# Remodeling an antibody Fv against acylphosphatase

A tyrosine stood out on one strand of the target, an acylphosphatase from Planctomycetota. The strand offered an aspartate just before it and an arginine and an isoleucine just after, while the neighboring helices presented further acidic side chains.

Target sequence: MEKTALKVIFSGRVQGVGFRYNVLSLAGGYRISGYVRNLRDGTVELFAQGDESETEAFINAVCRRMDRYIQDQYRTIVPVEPAIKDFRIKY

Starting Fv: VH: QVQLVQSGAEVKKPGASVKVSCKASGYTYTYYKINWVRQAPGQGLEWIGVINTYKGNTWLDQKFKDRVTITVDKSTSTAYMELSSLRSEDTAVYYCARNSLRYDVLDYWGQGTLVTVSS VL: EIVLTQSPATLSLSPGERATLSCRASESDSNGRFKYLNWFQQKPGQPPKLLIHAVSYLASGVPSRFSGSGSGTDFTLTISSLEPEDFAVYFCQQSSMGLITFGGGTKVEIK

Computed backbone of the complex, before any changes:
Amino acid sequence: MEKTALKVIFSGRVQGVGFRYNVLSLAGGYRISGYVRNLRDGTVELFAQGDESETEAFINAVCRRMDRYIQDQYRTIVPVEPAIKDFRIKY
Amino acid sequence: QVQLVQSGAEVKKPGASVKVSCKASGYTYTYYKINWVRQAPGQGLEWIGVINTYKGNTWLDQKFKDRVTITVDKSTSTAYMELSSLRSEDTAVYYCARNSLRYDVLDYWGQGTLVTVSS
Amino acid sequence: EIVLTQSPATLSLSPGERATLSCRASESDSNGRFKYLNWFQQKPGQPPKLLIHAVSYLASGVPSRFSGSGSGTDFTLTISSLEPEDFAVYFCQQSSMGLITFGGGTKVEIK
């Protein structure tokens, strides 16, 4: 079984607009685990892992839902974190 | 088959400008960013900047901020990099390269455009 | 700004030998936005070709004799048994918020 883990940094007007709660709401429809958090530089970090197609579909859904607020995004593959089993807002 | 095809070699005098094109095919253009990277003869790779082809915003390395303009024409899937106030040290091969959809990594590169700056 | 320092500058080896190439980052990203490193191969007259992304993941079509490892600020590309086509220049590369830095390169040449 090959899980894929992605980290995405969203920039733009992404804090203070309900971004993290929208991501959390979307996460319930996908077989993924991870977290979403605000970073001090005004960006939002999303870590998501699961089956490759599920993880990509989830991130794409976030991009579609929040399109008006996202100026740019930066994706990178990262190691799977087996200890993370749910999806939550991380502070 | 992903392709990035660049414009032909240029010979320029100091003080002039050059505009290099990069035409993409084989994929959905606005789902990827286009980067510009140069390589002086016998030297390493130097990142110039990137454009988000969907939103149109750019980021440039600080060294180039005052001299480089990166643009796109979505209708032709073509990116452009214009470098002004050319100096002899700008002599290099200029590459365009695409960010991977899944990763922030340069997965496909153009063939390169030699720009020679000489008096 | 993150500086990538590659060593050695030149590695003179014979086919069949093991090559070990080093890349050191001047710092890790304090916000956790940059954690991983990519490797490229470049032959004369050609654009760079992606070998490894995210430290250790082989790009499509890259032979298994190539491997990557490392963490923090220290990263390694290993070629377990050099083939004639592996004599080239190798670059490491990092990305943070779309800003990209390349190492200076390691030339692997035939002894």

All structures and binding effects described here were computed rather than measured, and they could be mistaken. Binder residues carry H: or L: for the heavy or light chain, target residues carry no prefix, and numbering runs sequentially along each chain. In every round, a script introduced mutations into the best design so far, called the incumbent.

In the starting model, CDR-H1 and CDR-H2 made polar contacts around target D67, Q71 and D72, and CDR-H3 reached E52, R75 and I77. The light chain lay against I9, Y74 and I77 and formed a salt bridge with D41.

## Round 1: H:N57L/H:Y103I/L:N31W

The H:N57L/H:Y103I/L:N31W variant was predicted to bind worse and was dropped. H:N57 had hydrogen-bonded to Q71 and D72, H:Y103 had rested against I77, and L:N31 had only grazed D41. Leucine cannot supply an amide's hydrogen bonds, which may have mattered, but the variant could not be placed reliably on the target.

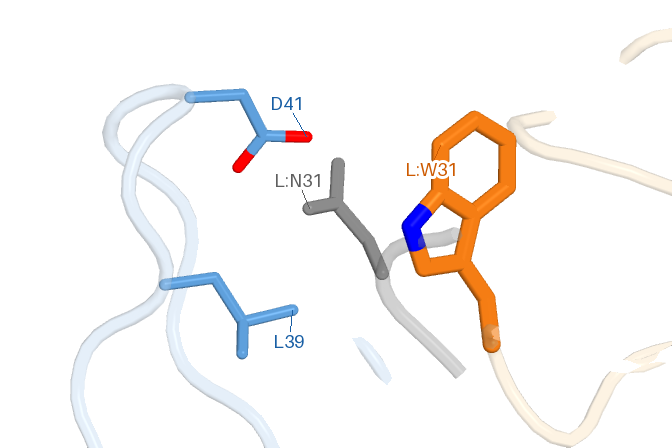
L:N31W is overlaid on the earlier pose near target L39 and D41, with the old side chain gray, the new one orange and target residues blue. Here and below, any dashes link polar atoms that lie close in one sampled model; the text counts only contacts that most of the models share.

## Round 2: H:Y54H/H:D104S

With H:Y54H/H:D104S, the binder was predicted to bind more tightly, and it became the incumbent. In CDR-H2, histidine preserved the tyrosine's hydrogen bond and packing with D67. In CDR-H3, serine kept the backbone-to-backbone bond with R75, added a hydrogen bond to that residue's backbone and settled against Y74. A small hydroxyl side chain plausibly suited this close approach to the strand, although neither mutation was tested alone.

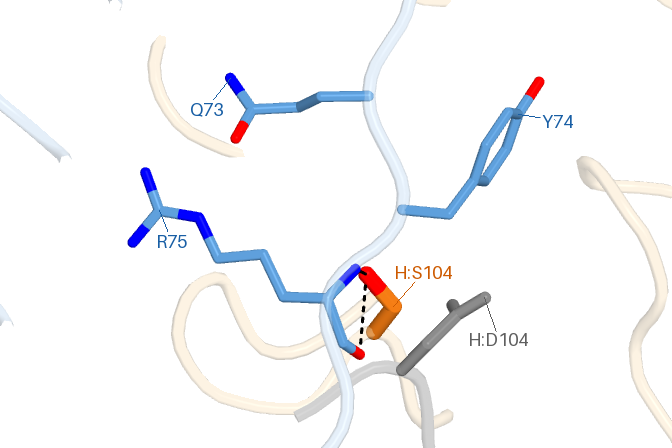
H:D104S is shown beside target Q73, Y74 and R75.

## Round 3: H:R102Q/H:Y103K

Bearing H:R102Q/H:Y103K, the binder was expected to bind far less strongly, so the incumbent stood. H:R102 had formed salt bridges with the helical residues E52 and E56, and H:Y103 had covered I77. No dependable pose emerged. Removing a positive charge from the acids while placing one beside a hydrocarbon side chain probably suited neither surface.

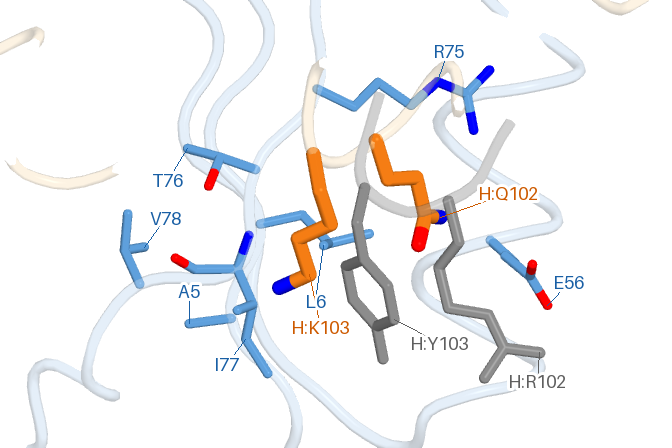
H:R102Q/H:Y103K is superimposed on the earlier pose near target L6, E56, R75 and I77.

## Round 4: H:L101G/L:G98H

Modeling suggested that, upon H:L101G/L:G98H, the binder lost much of its affinity, and the pair was discarded. H:L101 had leaned on R75, whereas L:G98 in CDR-L3 had scarcely reached Y74. Glycine could have loosened CDR-H3 and histidine could have crowded CDR-L3, but the variant's placement was too uncertain to tell.

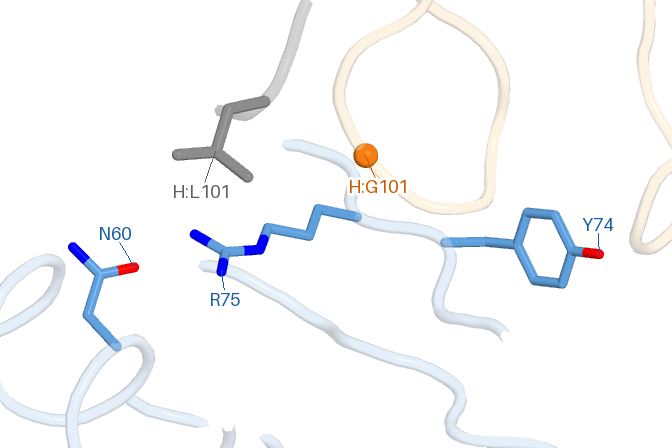
H:L101G is laid over the earlier pose with target N60, Y74 and R75.

## Round 5: H:Y31N/H:S104P

For H:Y31N/H:S104P, predicted affinity fell below the incumbent's. Position H:31 made no lasting target contact in either form. Proline at H:104 gave up the packing on Y74 and the hydrogen bonds to R75, leaving only a glancing contact. Because proline has neither a backbone amide hydrogen nor a hydroxyl, it was the likelier cause.

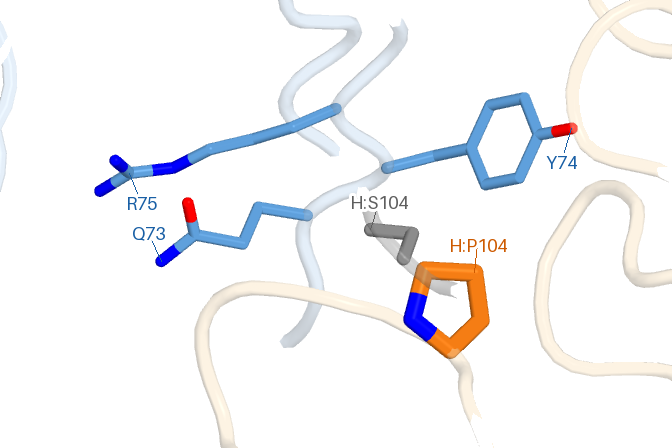
H:S104P is shown with target Q73, Y74 and R75.

## Round 6: H:L101Q/L:A54N

The H:L101Q/L:A54N variant bound worse in the model and was set aside. Where leucine had packed against R75, glutamine merely brushed Q73 and R75. Position L:54 in CDR-L2 stayed in marginal contact with T76 and I77. The lost packing was the visible difference, but its cost could not be separated from that of the light-chain mutation.

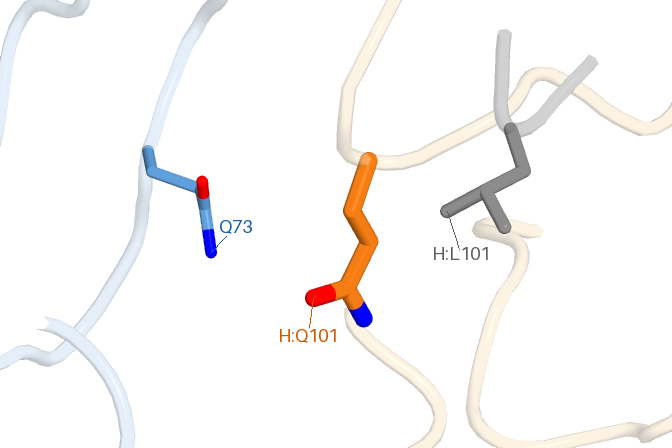
H:L101Q appears near target Q73, with the old binder overlaid on the new pose.

## Round 7: H:N52V/H:N57R/L:R33L

With H:N52V/H:N57R/L:R33L, the binder was computed to bind far less tightly and was rejected. H:N52 had hydrogen-bonded to D72 and the backbone of Q71, and H:N57 had also bonded to Q71. L:R33 had hardly touched D41 in this incumbent. Disruption of the compact CDR-H2 amide network was a reasonable explanation, though no trustworthy pose was available to support it.

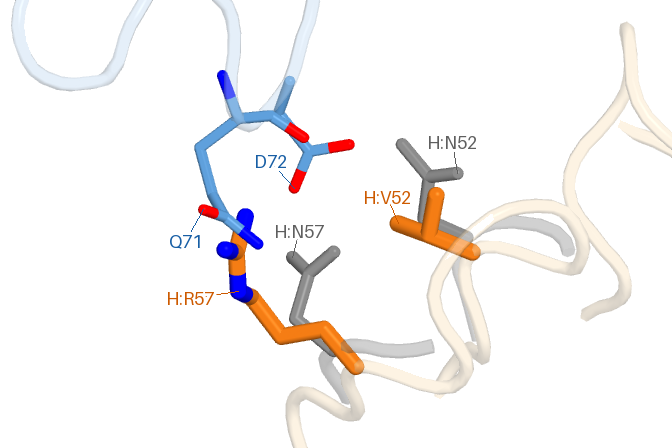
H:N52V/H:N57R is overlaid on the earlier pose beside target Q71 and D72.

## Round 8: H:Y31A/H:N52F

Bearing H:Y31A/H:N52F, the binder was predicted to bind much less strongly, and the incumbent remained. H:Y31 had no persistent contact to lose, but phenylalanine at H:52 replaced the amide serving Q71 and D72 with a bulky nonpolar ring. The binding geometry was again unresolved. Together with the valine result, this suggested a need for hydrogen bonding at H:52.

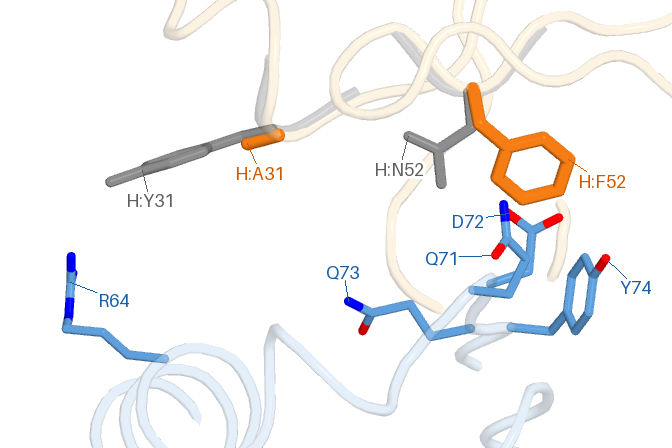
H:Y31A/H:N52F is superimposed on the earlier pose near target R64, Q71, D72 and Q73.

## Round 9: H:T30M/H:Y31N/H:L101E/L:I100S

Modeling suggested that, upon H:T30M/H:Y31N/H:L101E/L:I100S, the binder gained affinity, and all four mutations were carried forward. Previously unengaged CDR-H1 positions now met the target, H:M30 at C63 and R64 and H:N31 at Q73. Position L:100 still made no steady contact, although nearby L:M97 gained packing on S11.

H:E101 gave up the leucine's contact with R75 and sat near the like-charged E56. The new packing may have outweighed that apparent penalty, since a favorable set of mutations can include an unhelpful member.

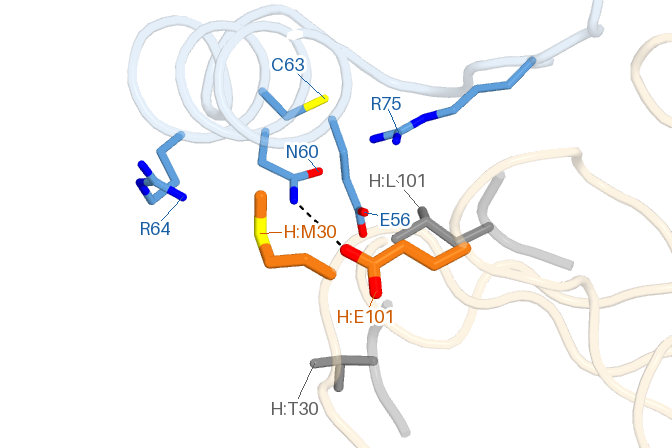
H:T30M/H:L101E is shown with target E56, C63, R64 and R75.

## Round 10: H:K55R/H:S104T

For H:K55R/H:S104T, computed affinity dropped far below the incumbent's. Arginine retained the lysine's salt bridge to D67 and its bonds to the D67 and I70 backbone, but no longer lay against Q71. Threonine kept the serine's contacts and restored backbone pairing with R75, which this incumbent lacked. Elsewhere, H:H54 lost its bond to D67 and L:M97 left S11. The larger side chains may have disturbed their neighbors, but the contacts did not fully explain so large a decline.

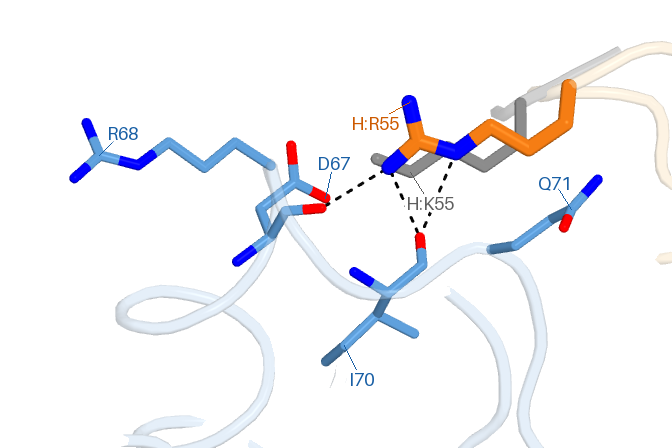
H:K55R is shown among target D67, R68, I70 and Q71.

## Round 11: H:W59K/L:R33Y/L:F34Y

The H:W59K/L:R33Y/L:F34Y variant was predicted to bind better and became the incumbent. In CDR-L1, a salt bridge from L:R33 to D41 gave way to a tyrosine that lay across I9, L39 and D41 and hydrogen-bonded to D41 and T43. Its ring and hydroxyl seemed well matched to this partly nonpolar patch, though its contribution was not isolated.

Position L:34 remained unengaged, and H:K59 exchanged the tryptophan's packing on D72 for a faint contact with Y74. H:N57 regained a bond to D72, while L:S95 lost one to Y74 and L:M97 withdrew from S11.

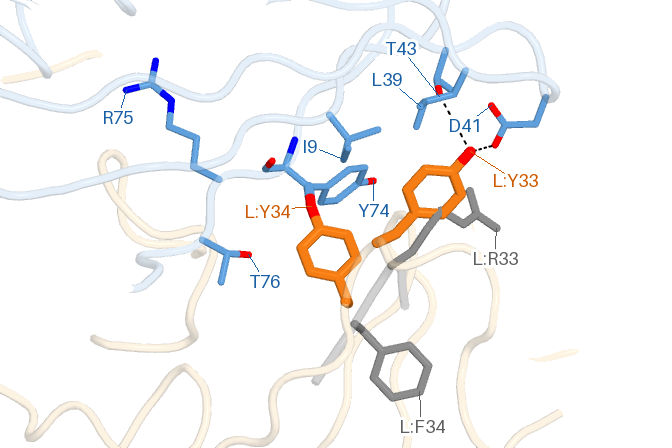
L:R33Y/L:F34Y is shown with target I9, L39, D41, T43 and Y74.

## Round 12: H:K59W/L:Y33G

With H:K59W/L:Y33G, the binder was expected to bind less tightly and was not kept. The restored tryptophan packed on D72, as did L:M97. The L:S95 bond to Y74 and the L:M97 contact with S11 returned, while H:N57 lost its bond to D72. Glycine at L:33 abandoned the tyrosine's whole patch and only skimmed K7, a loss that the recovered contacts apparently could not offset.

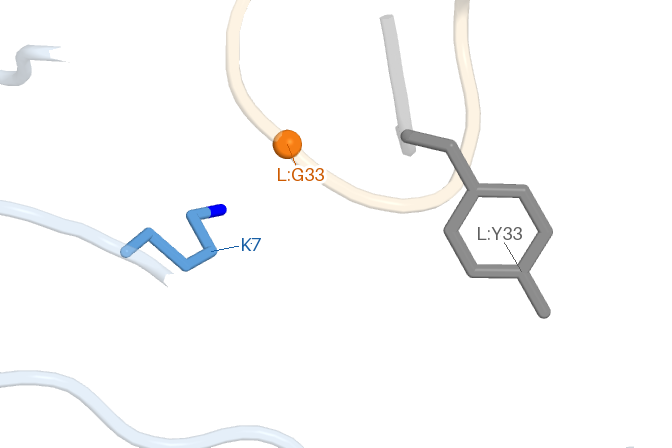
L:Y33G appears near target K7, with the old binder overlaid on the new pose.

## Round 13: H:Y29F/L:Y57M

Bearing H:Y29F/L:Y57M, the binder bound less strongly in the model and was discarded. Position H:29 had no stable target contact before or after, and methionine at L:57 rested on I77 as tyrosine had. H:E101 gained packing and a salt bridge with R75, while H:Y103 lost contact with target L6. These opposing changes gave no clear explanation.

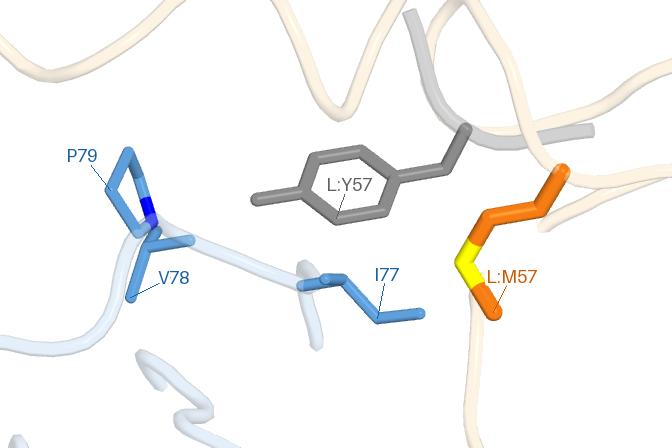
L:Y57M is shown beside target I77, V78 and P79.

## Round 14: H:K33M/H:R102W/L:Y33G/L:Y57W

Modeling suggested that, upon H:K33M/H:R102W/L:Y33G/L:Y57W, the binder lost affinity, leaving the incumbent in place. Methionine at H:33 forfeited the salt bridge to D72 and the bond to the Q73 backbone. Tryptophan at H:102 covered target L6, E52 and E56 but could not pair with the acids' charges. L:G33 again vacated the I9 and L39 patch, while L:W57 stayed on I77. The added aromatic bulk seemed a poor trade for the lost interactions.

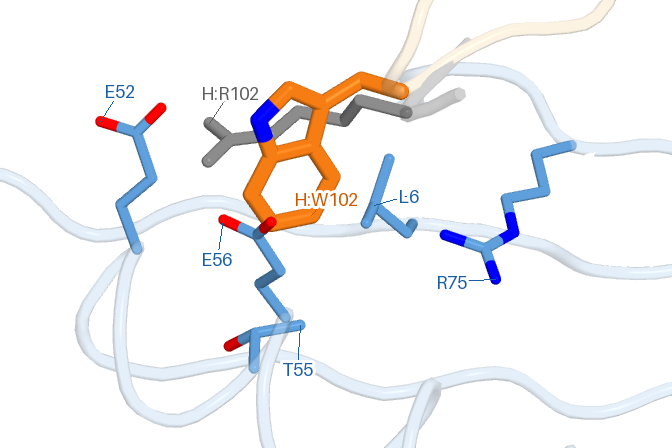
H:R102W is shown with target L6, E52, E56 and R75.

## Round 15: L:G32S/L:Y33E

For L:G32S/L:Y33E, predicted affinity stayed about level, and the incumbent was retained. Position L:32 made no consistent contact either way. Glutamate at L:33 relinquished the tyrosine's contacts but formed salt bridges with K7 and R37, despite lying near the acidic E45. This position therefore seemed able to engage the target through either aromatic packing or charge pairing.

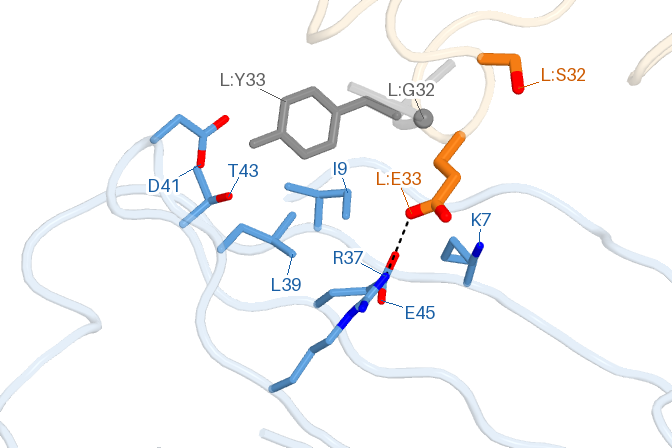
L:G32S/L:Y33E is shown near target K7, I9, R37, L39 and E45.

## Round 16: H:N57K/H:R102E

The H:N57K/H:R102E variant was predicted to bind far worse and was dropped. Lysine at H:57 lay against D72 without the asparagine's hydrogen bonds. Glutamate at H:102 touched E56 and R75, but the salt bridges to E52 and E56 had given way to a like-charge encounter with E56. H:E101 also came near the acidic D72. Repulsion and lost hydrogen bonds probably outweighed new packing by H:K59 on Y74 and H:E101 on Q73.

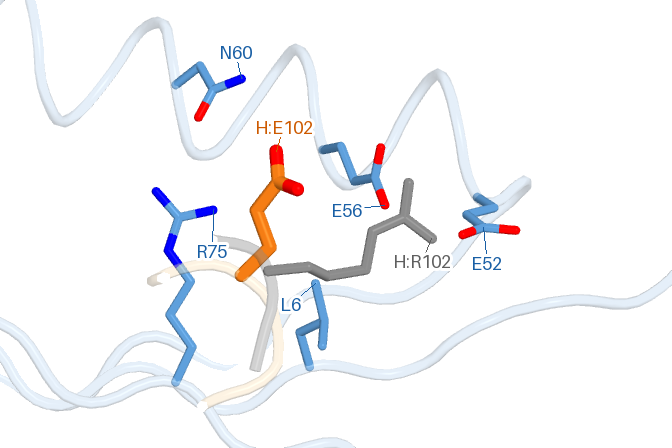
H:R102E is shown among target E52, E56, N60 and R75.

## Round 17: L:Y36E/L:S95Q

With L:Y36E/L:S95Q, the binder was computed to bind more tightly, and both mutations were kept. L:Y36 had rested on T76 and V78, whereas glutamate hydrogen-bonded to T76, whose hydroxyl is a natural partner for a carboxylate. Position L:95 had no steady contact before or after. Nearby, L:Y34 gained packing on I9 and L:Y33 lost its bond to D41, while H:E101 again approached E56. A better-seated CDR-L1 was a plausible reason for the gain, but neither mutation could be credited alone.

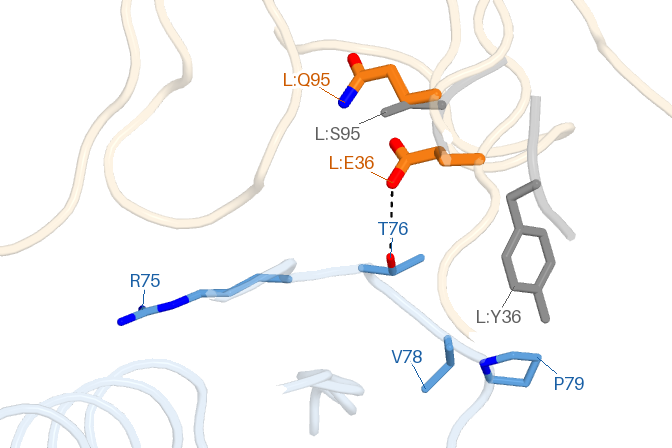
L:Y36E/L:S95Q is shown with target R75, T76, V78 and P79.

## The resulting design

The round 17 variant was the best overall, with predicted binding far better than that of the starting Fv. It carried H:T30M/H:Y31N/H:Y54H/H:W59K/H:L101E/H:D104S and L:R33Y/L:F34Y/L:Y36E/L:S95Q/L:I100S, and its interface was modeled with confidence.

Final Fv: VH: QVQLVQSGAEVKKPGASVKVSCKASGYTYMNYKINWVRQAPGQGLEWIGVINTHKGNTKLDQKFKDRVTITVDKSTSTAYMELSSLRSEDTAVYYCARNSERYSVLDYWGQGTLVTVSS VL: EIVLTQSPATLSLSPGERATLSCRASESDSNGYYKELNWFQQKPGQPPKLLIHAVSYLASGVPSRFSGSGSGTDFTLTISSLEPEDFAVYFCQQQSMGLSTFGGGTKVEIK

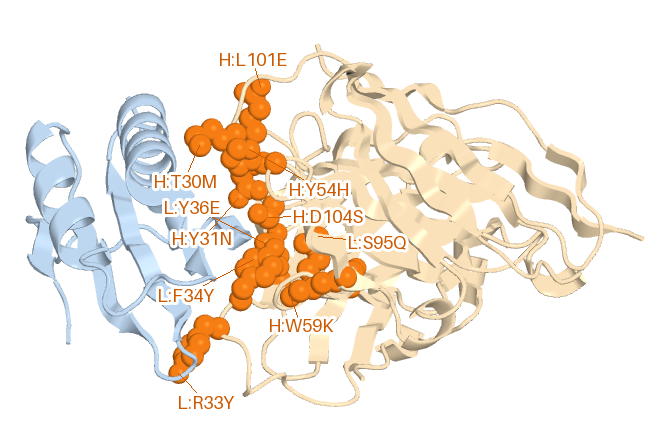
The whole complex shows the target in pale blue and the binder in pale orange, with side chains that differ from the start as orange spheres.

## What this target wanted from a binder

Because mutations always came in groups, preferences at single positions remained inferences. The predictions favored positive side chains opposite the target's acids: H:K33 at D72, H:K55 at D67 and H:R102 at E52 and E56. Around these they favored compact hydrogen-bonding groups, with H:N52 at D72, H:H54 at D67 and H:N57 at Q71. At H:104, serine suited the approach to Y74 and the R75 backbone.

On the nonpolar surfaces, the models favored rings and other packing groups. H:Y103, L:Y57 and the framework residue L:H53 surrounded I77, while L:Y34 and L:M97 covered I9 and Y74. L:Y33 lay on I9 and L39, although glutamate reaching K7 and R37 did about as well. L:E36 supplied a polar partner for T76.

The predictions argued against removing or reversing the charge at H:102, replacing the asparagines at H:52 and H:57 or the ring at H:103, and placing proline at H:104 or glycine at H:101 or L:33. Even the conservative enlargement of H:K55 and H:S104 together was strongly disfavored, which suggested that side-chain size mattered there along with chemistry.